The target is a DUF2170 domain-containing protein from Vibrionaceae.

Target sequence: MWNAKELAQSLNSEKFQAEAITESSLSVVVKQHAELPIAMVIQDQFMFAEAILSPVADVHNSDLLNRKLLSVTKYLSLSSFAIEKIDDQLCYVILGESSSSSTLENVELELETLARNALEVAELIEDHNQENEGK

Starting minibinder: RRRARLDARRLREIAADAFVDADGDPIARILSVDDDDDDDDDEVTVTYAVRDRGGEFRPHTVRFPRSLSAARVLAFLRLLVRAEKRRQRLQ

A model of the two together, with the target as the first chain:
Amino acid sequence: MWNAKELAQSLNSEKFQAEAITESSLSVVVKQHAELPIAMVIQDQFMFAEAILSPVADVHNSDLLNRKLLSVTKYLSLSSFAIEKIDDQLCYVILGESSSSSTLENVELELETLARNALEVAELIEDHNQENEGK
Amino acid sequence: RRRARLDARRLREIAADAFVDADGDPIARILSVDDDDDDDDDEVTVTYAVRDRGGEFRPHTVRFPRSLSAARVLAFLRLLVRAEKRRQRLQ
């Protein structure tokens, strides 16, 4: 079972930059997608990851976008979506999770996949906004 | 010299709406932030409570570096609350 320091030290430094924050918390950046910080917590049998996408208020016709996200989540491996309230503002987030006993290879796959999916969803949101501008 | 520090009031204000279920009912709350200058390791102890399946708020503690911003603390607290909710579902 991982702790935050052990995981941060084990991640491949060519691909990841990681910092342990507490015994159970760390920050991770996938270097190919350095603009997207990932927060991680390892607790009990689980590890969770979160990255913030954009405020809901910046999205035209967010109800329609929400339907689109629910329609595509089944094609986005290892990731899911949520709306979280952050600083008095609703934000879209992308979430990852796995076992706290996952192999290093599987944890690295989870993180790389989360970052790639976040990029694809950011593009989907931008395209949606352009299609719905003025509506 | 004044130190930039985590403020329990600020955390409670920010967190009040961040830890609710779909009906707006609280699922967690921050109970205290111990900013004891006598600590040896420059950390802040945050005590938070997570509502269990019976409706009772159960306390937990975590220690963060004093230098961490409130926003970063809240990000990790959101994940810690999620972890506790998942642990509860296994019970």

All structures and effects on binding described here are predictions from computation, and none comes from an experiment.

## Design 1: positions 18 and 76

A18->S + F76->Y ranks about level with the starting design, which remains the working design. The binder's F76, on helix 2, lies against the target's I21, S25, L26 and A39. Tyrosine keeps those contacts and adds a hydrogen bond to the backbone of L26. Elsewhere, the binder's R10 gains a salt bridge to the target's D87, while its R72 loses a hydrogen bond to S27, so gains and losses may cancel. Loop position 18 only grazes the target's K85 with either side chain.

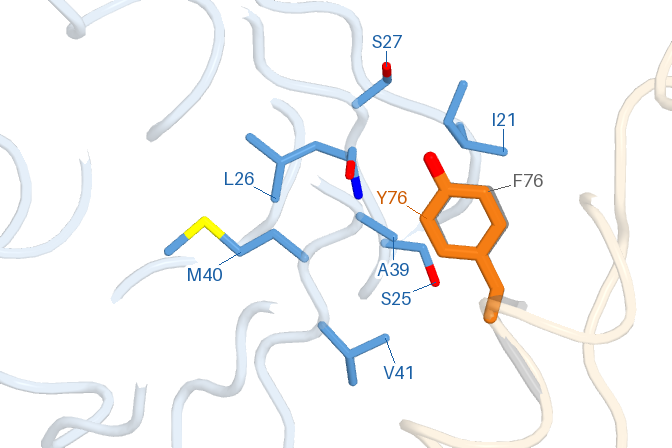
F76->Y beside the target's I21, S25, L26 and A39, with the old side chain in gray, the new one in orange and target residues in blue. Throughout, dashed lines are the polar contacts of just the one model drawn; the text goes by what most predictions agree on, which may be fewer bonds.

## Design 2: positions 65 and 83

P65->M + A83->W scores far below the working design, and the binder can no longer be placed reliably on the target. In the starting complex, P65 on the binder's strand 3 touches the target's I21, and A83 on helix 2 sits against Q43 and F48. Tryptophan may be too large for a space that suits alanine, and losing proline may loosen the end of the strand. Either could account for the result.

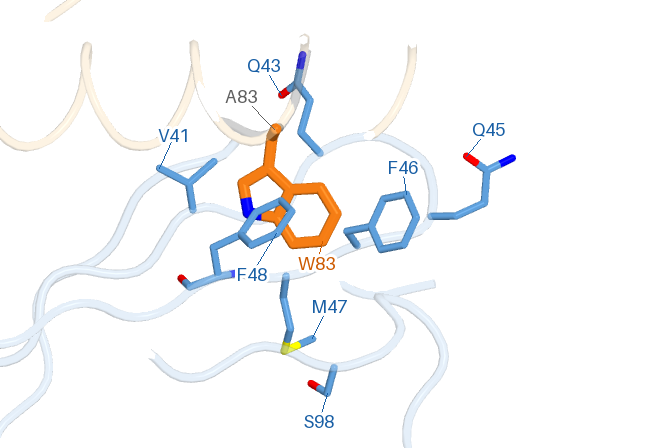
A83->W, laid onto the earlier design's pose, near the target's V41, Q43, F46 and F48.

## Design 3: positions 79 and 86

L79->Y + R86->F also ranks far worse, with no dependable model of the complex. Both substitutions alter the binding face of helix 2. L79 rests on the target's A39, M40, V41 and E50, where a rigid ring may not fit. R86 does two jobs, laying its long side chain against the target's F46 and F48 and pairing its charge with E97. Phenylalanine could supply the nonpolar contact, but not the salt bridge.

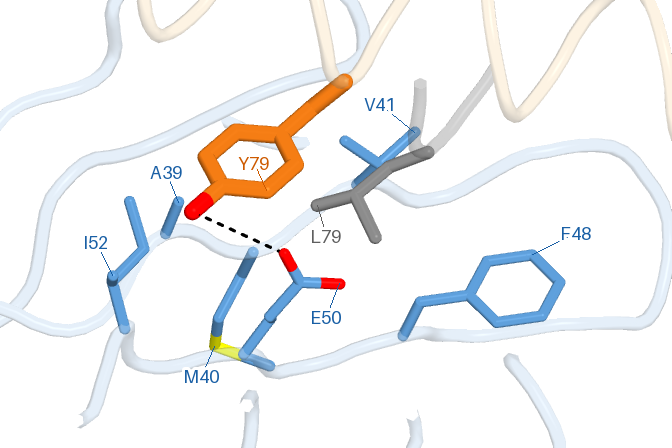
L79->Y among the target's A39, M40, V41, F48 and E50.

## Design 4: positions 64 and 76

F64->Y + F76->S ranks worse than the working design. On strand 3, Y64 keeps the contact with the target's T22 and also reaches I21. S76 forms a hydrogen bond to the target's S25 but gives up the ring's packing against I21, S25, L26 and A39. That lost surface is the likelier cause, since tyrosine, which keeps the ring, is tolerated at 76 in design 1.

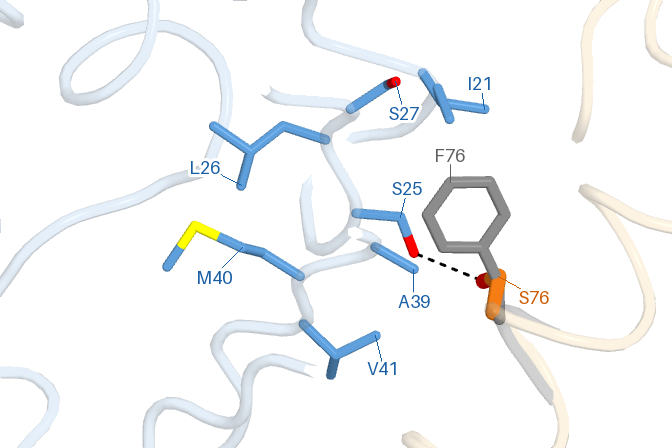
F76->S beside the target's I21, S25, L26 and A39.

## Design 5: position 80

L80->M scores above the starting design and becomes the working design. Both side chains, on helix 2, touch the target's V41. The only other change is the loss of the hydrogen bond from the binder's R72 to the target's S27, so the contacts do not explain the gain. Unbranched, flexible methionine may simply settle against V41 more comfortably.

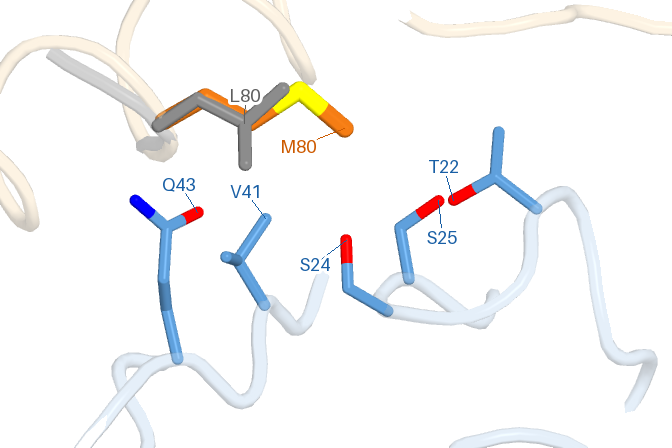
L80->M near the target's T22, S25, V41 and Q43.

## Design 6: positions 20 and 78

V20->L + R78->K ranks better, and both substitutions are carried forward. R78, on helix 2, forms a salt bridge with the target's E50 and touches I86. Lysine pairs with E84 instead and lies along E84, K85 and I86. The binder's I14 and A71 also come into contact with the target's D87, suggesting a closer fit on this side. Loop position 20 makes no consistent contact as valine or leucine, but it could act through the binder's fold, so the credit belongs to the pair.

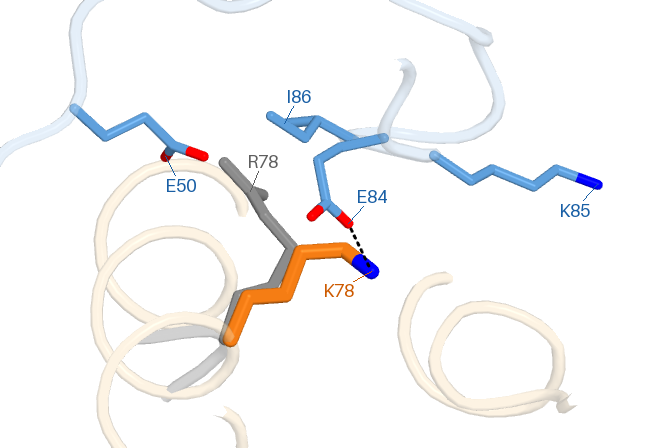
R78->K beside the target's E50, E84, K85 and I86.

## Design 7: positions 82 and 87

With R82->K + R87->T the binder again ranks better, and this becomes the working design. Both positions are on helix 2. R87 merely rests against the target's D44, whereas the short threonine also forms a hydrogen bond to it. K82 keeps the contact with the target's F48 but gives up arginine's contact with L95 and its salt bridge to E97. The binder's K78 and L79 also lose touch with I86 and M40, respectively. The new hydrogen bond may outweigh these losses, though neither substitution is tested alone.

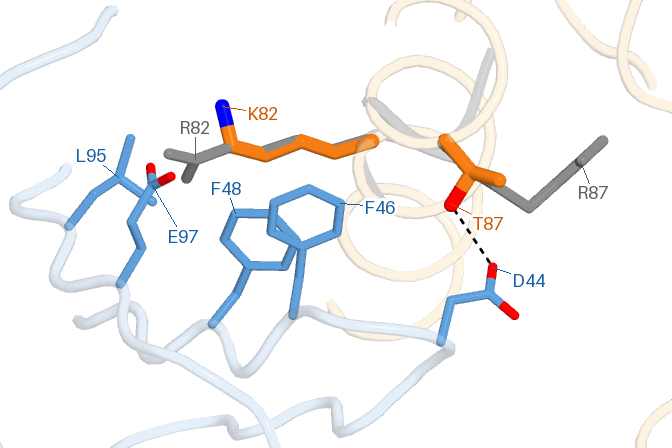
R82->K + R87->T near the target's D44, F46, F48, L95 and E97.

## Design 8: positions 14 and 90

I14->V + L90->F scores below the working design. V14, on helix 1, still touches the target's D87. F90, at the end of helix 2, keeps leucine's contact with the target's F46 and adds Q45, while the binder's K78 regains I86. The contacts give no clear reason for the drop. Valine's weaker preference for helices or an awkward fit of the ring could be responsible.

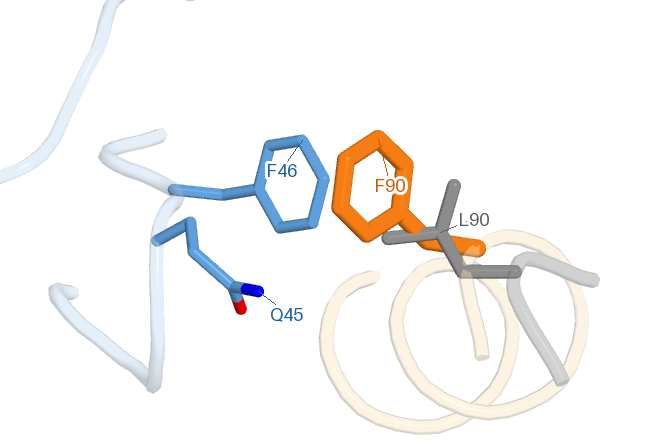
L90->F beside the target's Q45 and F46.

## Design 9: position 63

R63->Q ranks about the same, and the working design keeps its arginine. This strand 3 position only brushes the target's I21 and T22, before and after. Its positive charge therefore seems to contribute little to predicted binding.

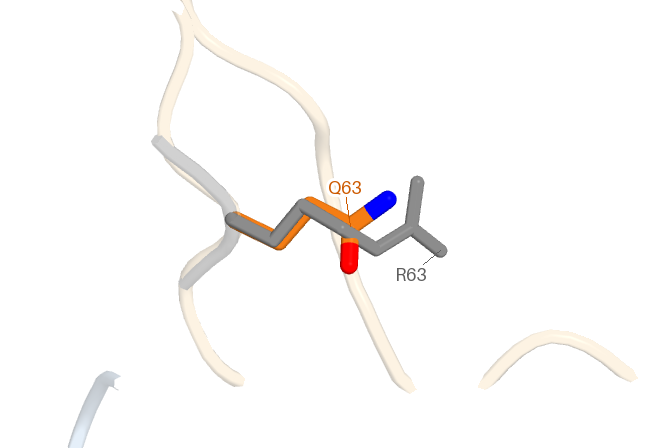
R63->Q, with no target residue close enough to be drawn.

## Design 10: positions 71 and 79

A71->Y + L79->Y ranks far worse and leaves the binder's placement uncertain. In the working design, A71 on helix 2 touches the target's D87, and L79 lies against A39, V41 and E50. Both substitutions put a bulky ring where a smaller side chain already meets the target. Y79 is common to this design and design 3, which points to crowding there, although its partner substitution could contribute each time.

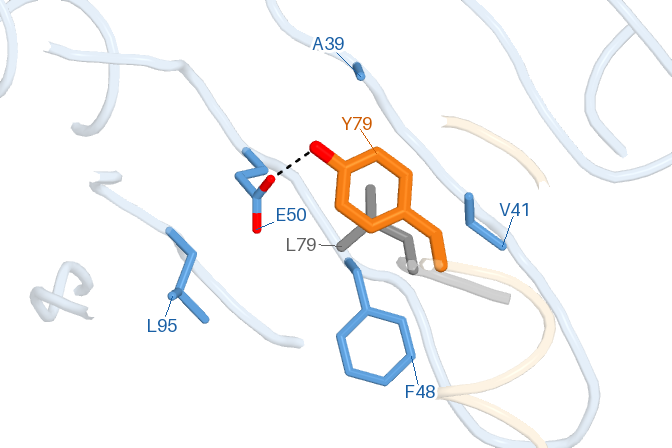
L79->Y among the target's A39, V41, F48, E50 and L95.

## Design 11: positions 10 and 14

R10->Q + I14->E scores far below the working design. Both positions are on helix 1, facing an acidic loop of the target. R10 forms salt bridges with D87 and D88 in that loop, whereas neutral glutamine makes only a hydrogen bond to D87. E14 still touches D87 but now brings a negative charge next to it. The binder's A71 loses its own contact with D87, while K78 gains a hydrogen bond to the backbone of the target's K85 and L79 reaches F48. Trading attraction for repulsion at this loop probably outweighs those additions.

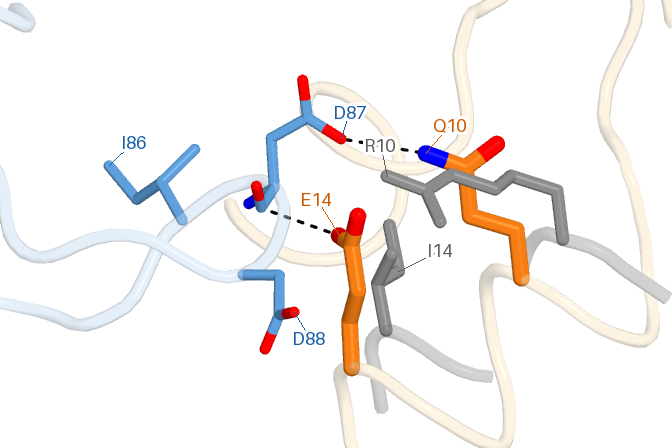
R10->Q + I14->E beside the target's I86, D87 and D88.

## Design 12: positions 65 and 90

P65->Y + L90->K ranks far worse, and the prediction gives no trustworthy binding position. The pair replaces nonpolar contacts at opposite ends of the interface: P65 against the target's I21, and L90 against F46. Lysine may be a poorer partner for that ring than leucine. Proline 65 is also replaced in design 2, with a similar outcome, which suggests that its compact, rigid shape matters, though neither design isolates it.

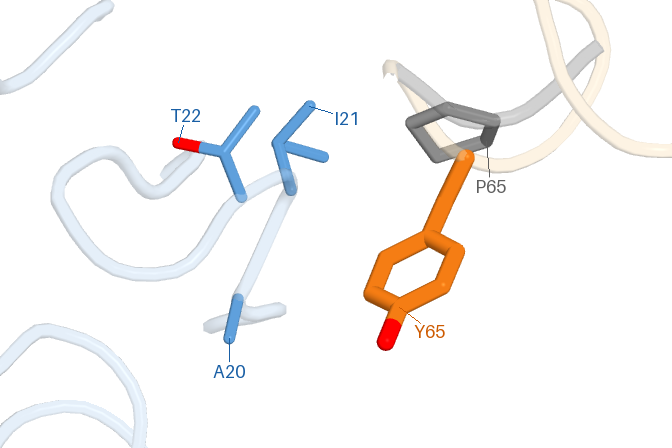
P65->Y near the target's A20, I21 and T22.

## Design 13: position 75

A75->V scores above the working design and takes its place. Alanine at this helix 2 position makes no lasting contact, while valine reaches the target's E50, I52 and I86. Its added methyl groups appear to fill a gap beside the two isoleucines, burying nonpolar surface without crowding. Nearby binder residues gain contacts too: R72 with the target's A39, F76 with S27, and K78 with I86.

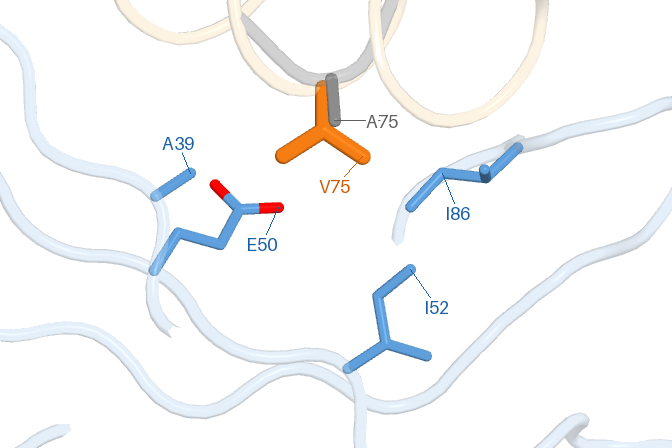
A75->V among the target's A39, E50, I52 and I86.

## Design 14: position 67

S67->T leaves the ranking essentially unchanged and is not kept. Neither side chain at this binder loop position stays in contact with the target, so the extra methyl group probably has nothing to act on.

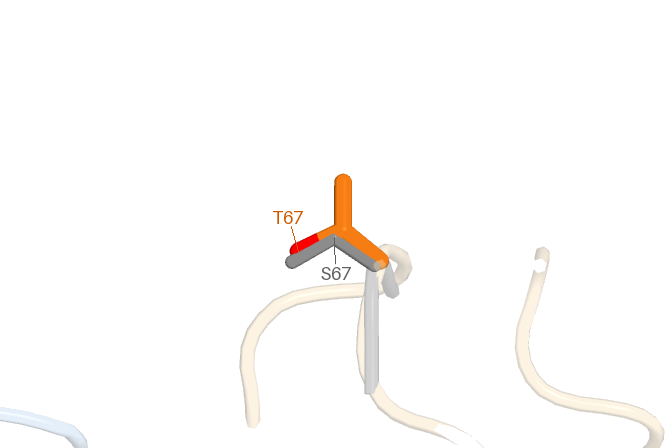
S67->T, with no target residue near enough to be drawn.

## Design 15: position 79

L79->D ranks worse than the working design. Leucine covers the target's A39, M40, V41 and E50. Aspartate touches V41 and F48, putting a charge on a largely nonpolar patch and close to the equally negative E50. The binder's F76 loses contact with S27, and its R86 with F48. New hydrogen bonds, from R72 to the backbone of the target's I38 and from the backbone of M80 to Q43, evidently do not compensate. Together with the tyrosine designs, this suggests that position 79 needs both moderate size and nonpolar character.

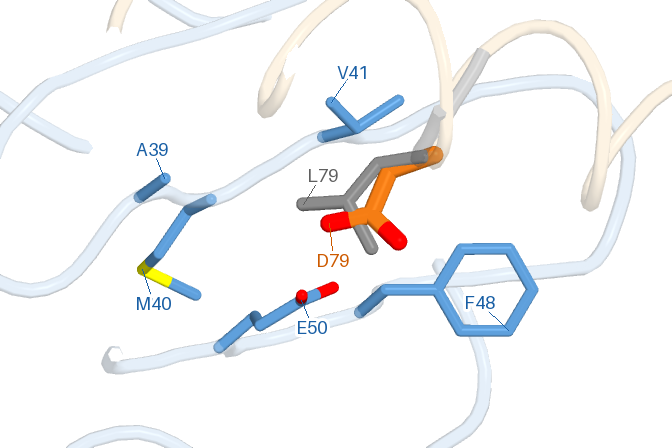
L79->D among the target's A39, M40, V41, F48 and E50.

## Design 16: positions 16 and 71

A16->R + A71->V scores on a par with the working design, which stays as it is. Position 16, on helix 1, has no regular contact with the target in either form. V71 touches the target's D87 just as alanine does, and the binder's R72 loses contact with A39. A modest increase in size at 71 seems tolerated but finds no new partner.

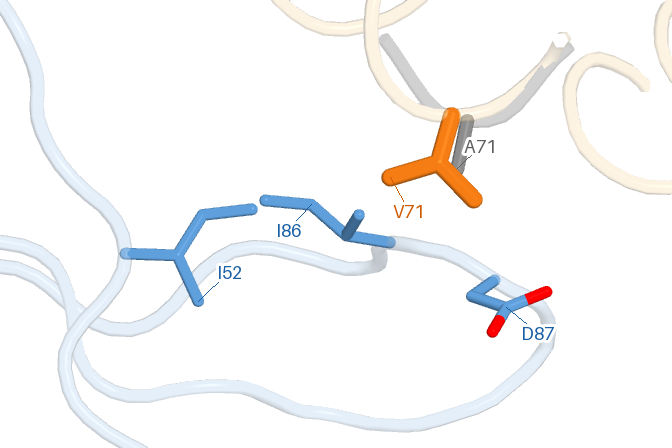
A71->V beside the target's I52, I86 and D87.

## The final design and the target's preferences

The best overall is design 13, which carries V20->L + A75->V + R78->K + L80->M + R82->K + R87->T. It ranks far better than the starting design, and its interface is predicted with confidence.

Final sequence: RRRARLDARRLREIAADAFLDADGDPIARILSVDDDDDDDDDEVTVTYAVRDRGGEFRPHTVRFPRSLSAARVLVFLKLMVKAEKRTQRLQ

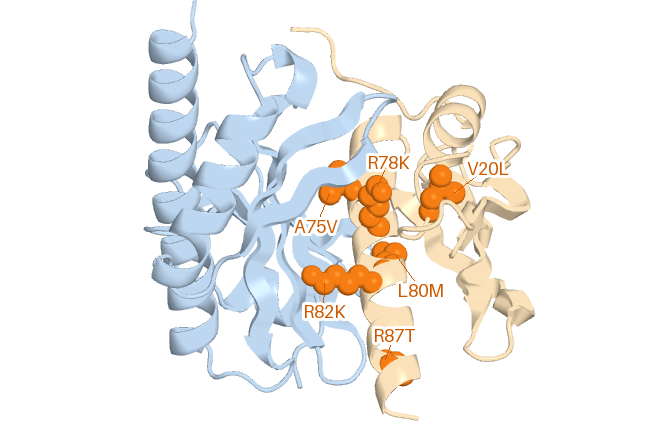
The final complex, with the target in pale blue, the binder in pale orange and side chains that differ from the start as orange spheres.

The predictions favor a helix 2 that lays well-fitted nonpolar side chains across the target's strands. These are valine at 75 against I52 and I86, an aromatic ring at 76 against I21 and L26, leucine at 79 over A39 and V41, and methionine at 80 beside V41. The best design also keeps a small residue at 83 against Q43 and F48, leucine at 90 against F46, and proline at 65 against I21. V75 and M80 are the only gains shown by single substitutions.

Around this core, the predictions favor positive or hydrogen-bonding partners for the target's acidic residues: R10 for D87 and D88, K78 for E84, R86 for E97, and T87 for D44. The binder's K82 rests against F48, and position 14 is best left nonpolar. Changes at 16, 18, 63 and 67 appear to matter little.

The predictions argue against negative charge at 79, near the target's E50. On the evidence of paired substitutions, they also discourage negative charge at 14, losing the positive charge at 10, losing the ring at 76, replacing P65, and putting large rings at 71, 79 or 83.